# Mutating a helical minibinder against a Corynebacterium DUF6457 protein

This site on the DUF6457 domain-containing protein from Corynebacterium poses a problem of mixed chemistry. A small, helical patch of leucine and valine lies among glutamates and aspartates, so a binder has to cover a nonpolar surface while accommodating charged groups that are costly to take out of water.

Target sequence: MQPSSETSFTVDTTPSKNNEAEKMQKMYQWLDTVCTELDIDPDILAEVVPHLLNLTRDVAHGPSRPAAPMTSFLLGLAAGRSGTSTDDWAESTLVNALHLQEIIAKNYPEAK

Starting binder, 64 residues: MSFREMFEEYERLSGRDPRAQRYIRYFRYVLENADDLSPRYRRQARRVFRILLRRARARARRAA

Modelled complex:
């Protein structure tokens, strides 16, 4: 009586949905660990992560899939030069990601 | 609410902040070239700029 549908399938039958939520939870758990080890205020994550995920998808579908993590690394270098606060780093990352998405749309029209 | 109104308020709140000058120039570029930009890109730009505006308003309230 319980939950036949909730248990079994929910499964399963929608495992991709459960997998997606689990992947996101695991990602944030890992990123919290990274922020702790690198002494970065994790408050930056809520604003930046969704936009970086959108950018990396565009890089993977346009220029090249392996370029996606390297693009994120370069955004971090640019953010570190933009100022000294978490607000500076977040705002630099958001605007730079947006700018790179414009460049991708112009230079890789097949993938846009 | 309109992108122009958001830009004008951001410029008013942040126009004397040297760190914001690059963002002001870029958002002005987006505003002035909207017809050459895709609808998807314009929606993304609006989301980013709303975040920047919200943070600028929060900074202004703390300074007041």
């Amino acid at each position: 009586m319980q939950p036949s549908s909730e248990t079994s399938f929910t499964v399963d039958t929608t495992p991709s949905k459960n997998n997606e939520a689990e992947k996101m939870q695991k990602m944030y758990q890992w990123l919290d660990t990274v922020c702790t080890e690198l002494d970065i205020d994790p408050d930056i994550l809520a604003e930046v992560v969704p936009h970086l995920l959108n950018l990396t998808r565009d890089v993977a579908h346009g220029p090249s899939r392996p370029a996606a993590p390297m693009t994120s690394f370069l955004l971090g270098l640019a953010a570190g030069r933009s100022g000294t606060s978490t607000d500076d780093w977040a705002e630099s990352t958001l605007v730079n990601a947006l700018h790179l998405q414009e460049i991708i749309a112009k230079n890789y029209p097949e993938a846009k | 609410m309109s992108f122009r109104e958001m830009f004008e308020e951001y410029e008013r709140l942040s126009g004397r902040d040297p760190r914001a000058q690059r963002y002001i120039r870029y958002f002005r570029y987006v505003l002035e070239n909207a017809d050459d930009l895709s609808p998807r890109y314009r929606r993304q730009a609006r989301r980013v700029f709303r975040i920047l505006l919200r943070r600028a308003r929060a900074r202004a309230r703390r300074a007041a």

All structures here are modelled, and every effect on binding reflects a computed assessment of the interface rather than a measurement. Each variant is made from, and compared with, the best design so far, called the template. Mutations always refer to the binder.

## R22E, Y26N and R55A

On binder helix 2, Arg22 hydrogen-bonds to target Asn96, while Tyr26 lies against target Val95, Leu98 and His99 and hydrogen-bonds to Glu102. On helix 3, Arg55 forms salt bridges with target Glu47 and Asp87 and touches Glu91.

The variant scores below the template and is dropped. It cannot be placed reliably on the target. Losing a ring and making the binder less positive beside an acidic surface could both hurt, but their effects cannot be separated.

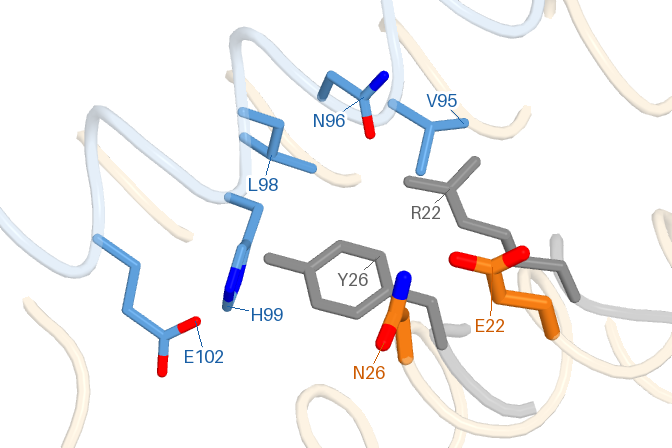
Y26N and R22E near target Val95, Asn96, Leu98, His99 and Glu102, with old side chains in gray, new ones in orange and target residues in blue. Throughout, dashed lines are the polar contacts of just the one model drawn; the text goes by what most predictions agree on, which may be fewer bonds.

## Y23L, F27I and R40T

Binder Tyr23 rests on target Glu91, Ser92 and Val95 and hydrogen-bonds to the Ser92 backbone. Its helix 2 neighbor Phe27 also touches Val95, and Arg40 on helix 3 pairs with target Asp58.

Together these mutations score far below the template. The model settles on no dependable binding mode, perhaps because two aromatic rings and a salt bridge go at once.

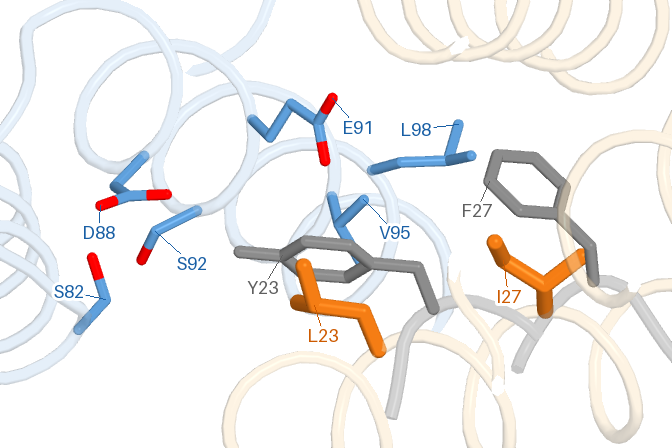
Y23L and F27I beside target Glu91, Ser92, Val95 and Leu98.

## Y41Q

Tyr41, on binder helix 3, contacts target Leu98 and Glu102 and makes a hydrogen bond to the latter.

Glutamine scores about level with the template, and tyrosine stays. Gln41 only grazes target Leu98, Gln101, Glu102 and Ala105, which suggests that the ring's closer contacts add little in this background.

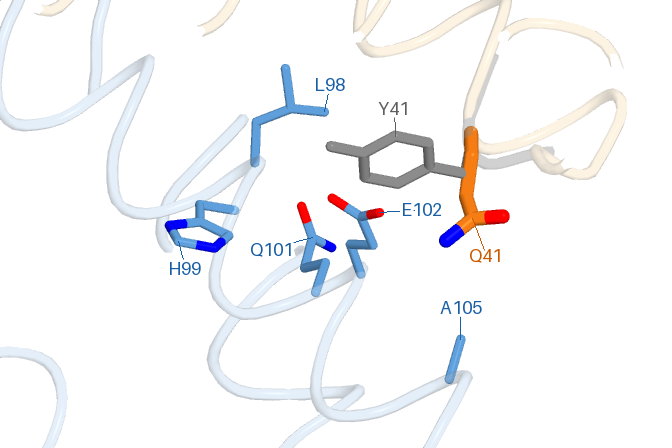
Y41Q with target Leu98, Gln101, Glu102 and Ala105.

## Y26T, Y29N and L52Y

Binder Tyr26 covers target Val95, Leu98 and His99, and both it and binder Tyr29 hydrogen-bond to target Glu102. From helix 3, Leu52 meets target Glu91 and Val95.

The combination scores far below the template and yields no trustworthy complex. Shrinking two helix 2 residues may uncover the nonpolar patch, and enlarging position 52 may crowd it, but no single mutation can be blamed.

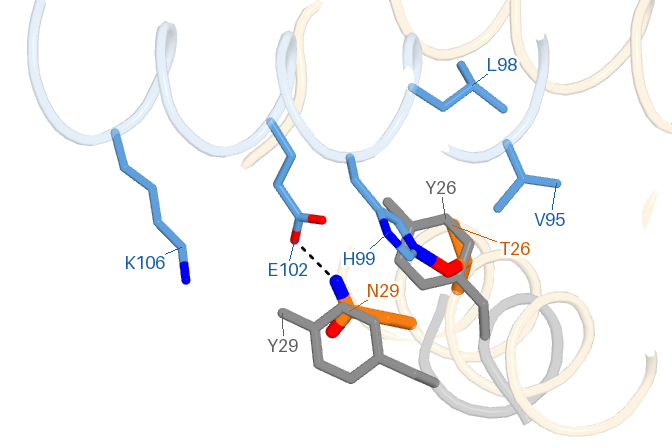
Y26T and Y29N near target Val95, Leu98, His99 and Glu102.

## L37Y

Leu37 sits in the binder loop between helices 2 and 3, where it hardly reaches target Glu102.

This variant scores above the template and replaces it. Tyr37 lies against Glu102, so the longer side chain probably adds useful contact at the edge of the site. The gain comes even though binder Arg22 and Tyr29 lose their hydrogen bonds and Tyr26 loses contact with target Leu98.

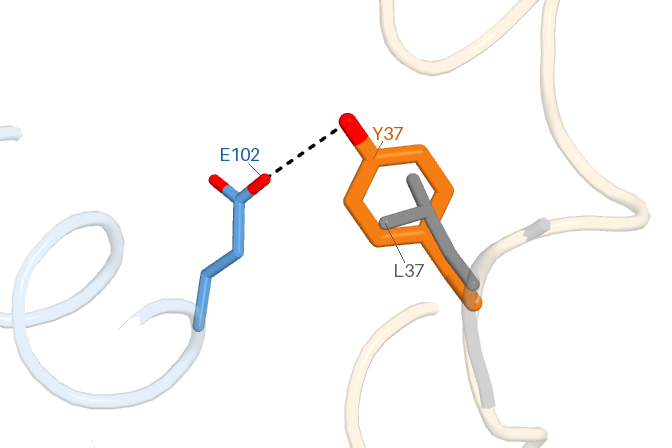
L37Y next to target Glu102.

## L52Y

Binder Leu52, which touches target Glu91 and Val95, now changes on its own.

Tyrosine here scores below the template. It hydrogen-bonds to the backbone of target Glu91 and contacts Glu91 and Leu94, but no longer Val95. A new hydrogen bond apparently does not make up for a poorer fit of the bulky, partly polar ring.

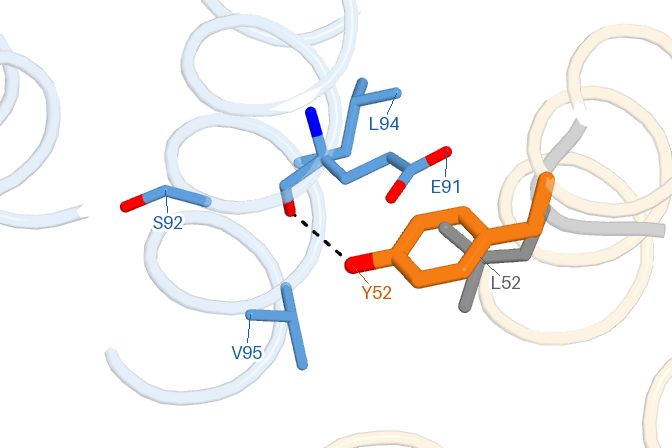
L52Y among target Glu91, Ser92, Leu94 and Val95.

## Y23A

In the current template, the ring of binder Tyr23 lies across target Glu91 and Val95.

Cut back to alanine, the design scores far below the template. Ala23 scarcely reaches either residue, and binder Arg40 loses its salt bridge to target Asp58. New contacts elsewhere, including a hydrogen bond from binder Tyr10 to target Glu91, do not compensate. The likely lesson is that position 23 needs a large side chain to span the gap.

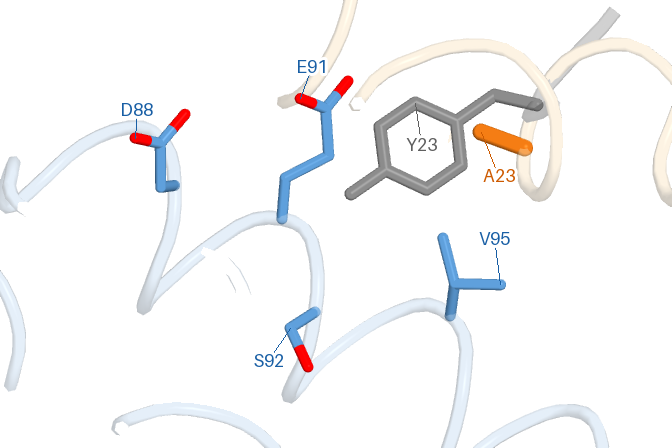
Y23A facing target Asp88, Glu91, Ser92 and Val95.

## A45S

The methyl group of Ala45, on binder helix 3, sits against target Leu98.

The serine variant scores below the template. Ser45 keeps only a marginal contact with Leu98, although binder Tyr41 gains a hydrogen bond to target Glu102. A hydroxyl is probably a poor partner for leucine, and serine also favors helices less than alanine does.

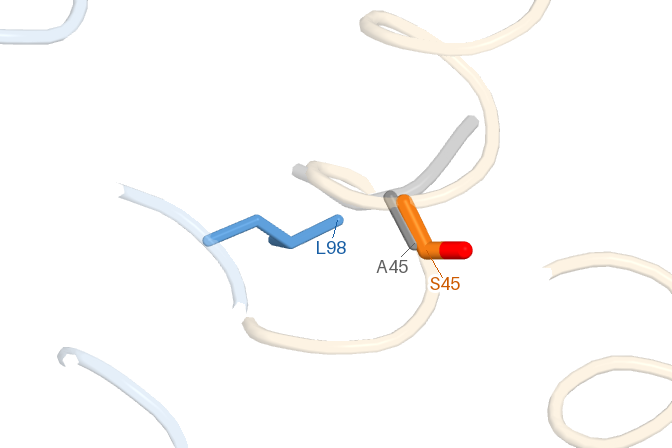
A45S opposite target Leu98.

## F27M

Binder Phe27 contacts both Val95 and Leu98 in the target's nonpolar patch.

With methionine, the design scores below the template. Met27 makes no lasting target contact, and binder Arg19 stops resting on target Asp88, while binder Arg22, Tyr23 and Tyr26 each gain a contact. Hydrophobicity alone seems insufficient, as a flexible chain may not hold the position that a rigid ring does.

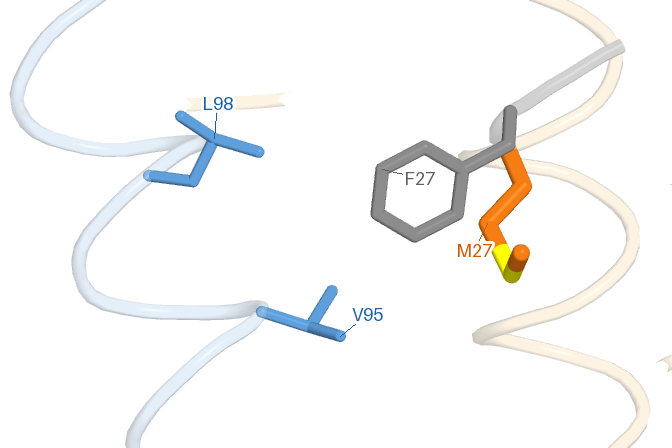
F27M with target Val95 and Leu98.

## R40Y, V48F and I51V

All three positions lie on binder helix 3. Arg40 forms a salt bridge with target Asp58, Val48 touches target Leu94, and Ile51 touches target His51 and Leu94.

The result scores far below the template, and its placement on the target is uncertain. Crowding by phenylalanine, the missing charge pair and the shorter reach of valine are all possible causes.

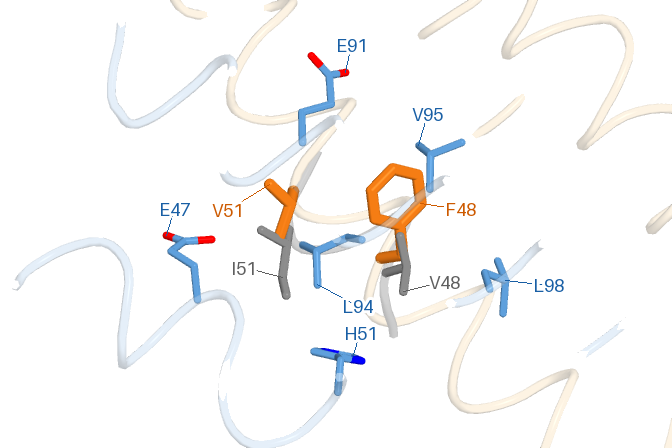
V48F and I51V near target His51, Leu94, Val95 and Leu98.

## R59N

Arg59, toward the end of binder helix 3, makes salt bridges with target Asp87 and Glu91.

This single mutation scores far below the template. Asn59 has no persistent contact with the target, presumably because it is too short to reach the carboxylates and has no charge to attract them.

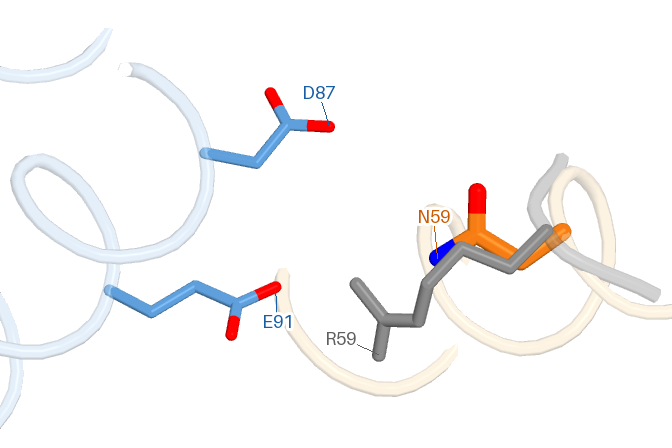
R59N beside target Asp87 and Glu91.

## R55H

Binder Arg55 forms salt bridges with target Glu47 and Asp87 and lies along Asp87 and Glu91.

Histidine scores far above the template and is carried forward. His55 still rests on Asp87 and Glu91 and hydrogen-bonds to target Glu47 and Glu91. A compact polar ring may fit among these acids better than a long arginine. The contacts do not fully explain so large a gain, since binder Arg59 and Arg62 lose salt bridges to Asp87, and binder Arg40 comes close to the like charge of target Arg57.

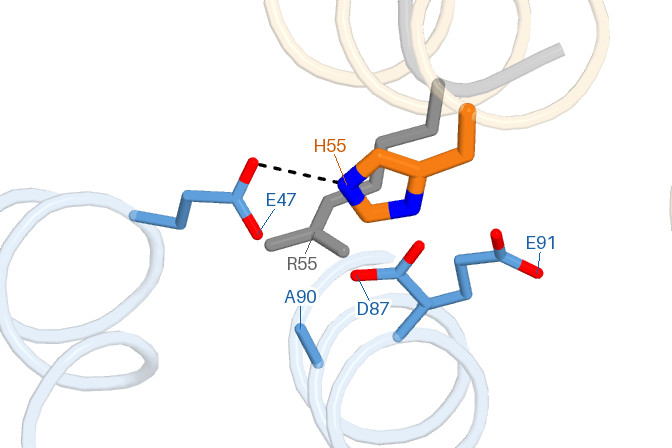
R55H among target Glu47, Asp87, Ala90 and Glu91.

## R54P

Arg54, within binder helix 3, pairs with the charge of target Glu47.

The proline variant scores far below the template. Pro54 does not engage the target, and binder Tyr23, Ala45 and Leu52 each lose a contact, though Ile51 and His55 each gain one. Proline lacks the backbone NH that a helix uses for hydrogen bonding, so distortion may add to the cost of the lost salt bridge.

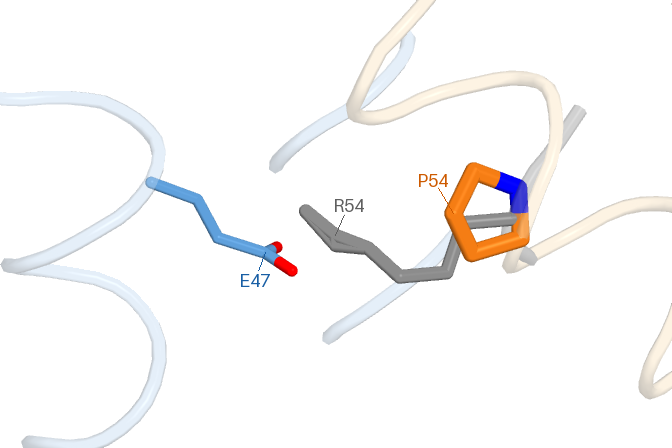
R54P next to target Glu47.

## H55Y

Binder His55 hydrogen-bonds to target Glu47 and Glu91 while touching Asp87 and Glu91.

Tyrosine scores below the template, so histidine stays. Tyr55 lies against target Asp87, Ala90 and Glu91 but makes neither hydrogen bond. This suggests that histidine's advantage depends on where its ring nitrogens sit, beyond simply having a ring.

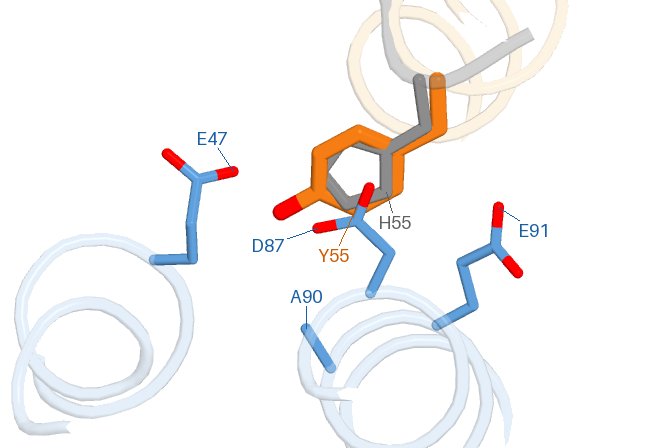
H55Y with target Glu47, Asp87, Ala90 and Glu91.

## A20Q, Y26F and V48A

On binder helix 2, Ala20 has no regular target contact, while Tyr26 touches target His99 and hydrogen-bonds to Glu102. Val48 on helix 3 meets target Leu94.

The three together score above the template, and all are carried forward. Phe26 covers target Val95, Leu98 and His99, Ala48 still reaches Leu94, and Gln20 stays out of steady contact. Elsewhere, binder Arg22 regains its hydrogen bond to target Asn96, and binder Tyr41 contacts target Gln101 and hydrogen-bonds to the Leu98 backbone. Binder Leu52 loses target Val95. Removing the hydroxyl may let the ring at 26 settle on the nonpolar patch, and a smaller residue at 48 may allow a closer approach, but neither effect is isolated.

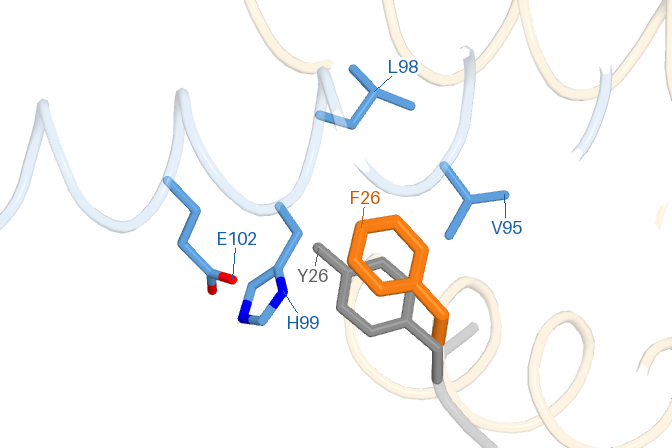
Y26F facing target Val95, Leu98, His99 and Glu102.

## Y23P, R47E and A48V

Binder Tyr23 contacts target Glu91 and Val95 and hydrogen-bonds to the Ser92 backbone. On helix 3, Arg47 leans on target His51 and Ala48 on target Leu94.

This set scores below the template. Pro23 falls out of contact, the binder's new Glu47 only brushes target His51, and binder Arg19 loses its hold on target Ser82 and Asp88. Val48 touches more than alanine does, reaching target His51, Leu94 and Leu98. Trading the ring at 23 for a helix breaker is a plausible cause, in line with Y23A, though the other mutations may contribute.

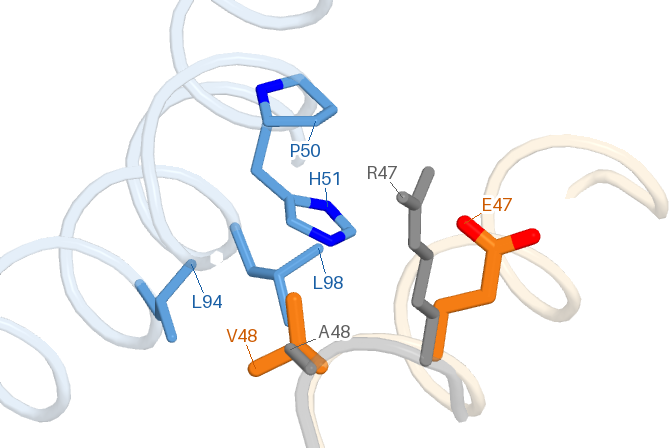
A48V and R47E near target Pro50, His51, Leu94 and Leu98.

## R47P

Binder Arg47, whose side chain lies against target His51, is replaced alone.

Proline scores below the template and is not kept. Pro47 makes only glancing contact with His51, while binder Leu52 picks up target Leu94. Reduced contact and strain in helix 3 are both likely costs.

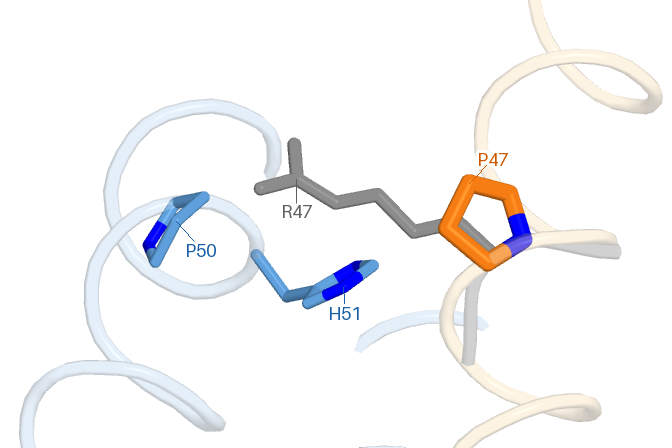
R47P beside target Pro50 and His51.

## The design carrying A20Q, Y26F, L37Y, V48A and R55H

The best design overall combines these five mutations. It scores far above the starting binder, and its interface is predicted with confidence.

Final sequence: MSFREMFEEYERLSGRDPRQQRYIRFFRYVLENADDYSPRYRRQARRAFRILLRHARARARRAA

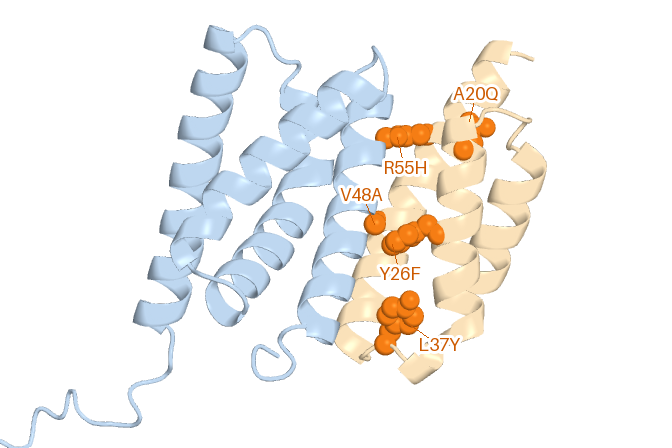
The whole final complex, with the target in pale blue, the binder in pale orange and the side chains that differ from the start as orange spheres.

## What the target wants from a binder

The predictions favor aromatic rings on binder helix 2 over the target's Val95 and Leu98. Single mutations support Tyr23 and Phe27, whereas Phe26 is supported only as part of a group. Helix 3 completes the nonpolar face with small or aliphatic side chains: Ala45 against target Leu98, Ala48 and Ile51 against Leu94, and Leu52 alongside Glu91. Positions 48 and 51 are never tested alone. At the edge, tyrosine is preferred to leucine at binder position 37, next to target Glu102, while position 41 tolerates glutamine.

Around target Glu47, Asp87 and Glu91, the favored binder arrangement is a compact hydrogen-bonding histidine at 55 and a long, positive arginine at 59. Binder Arg54 adds a salt bridge, although its only comparison is with proline.

The predictions disfavor proline in the contacting helices, loss of the rings at 23 and 27, serine at 45, tyrosine at 52 or 55, and a short neutral residue at 59. An added hydrogen bond does not by itself improve predicted binding, so it should be weighed against the packing it displaces.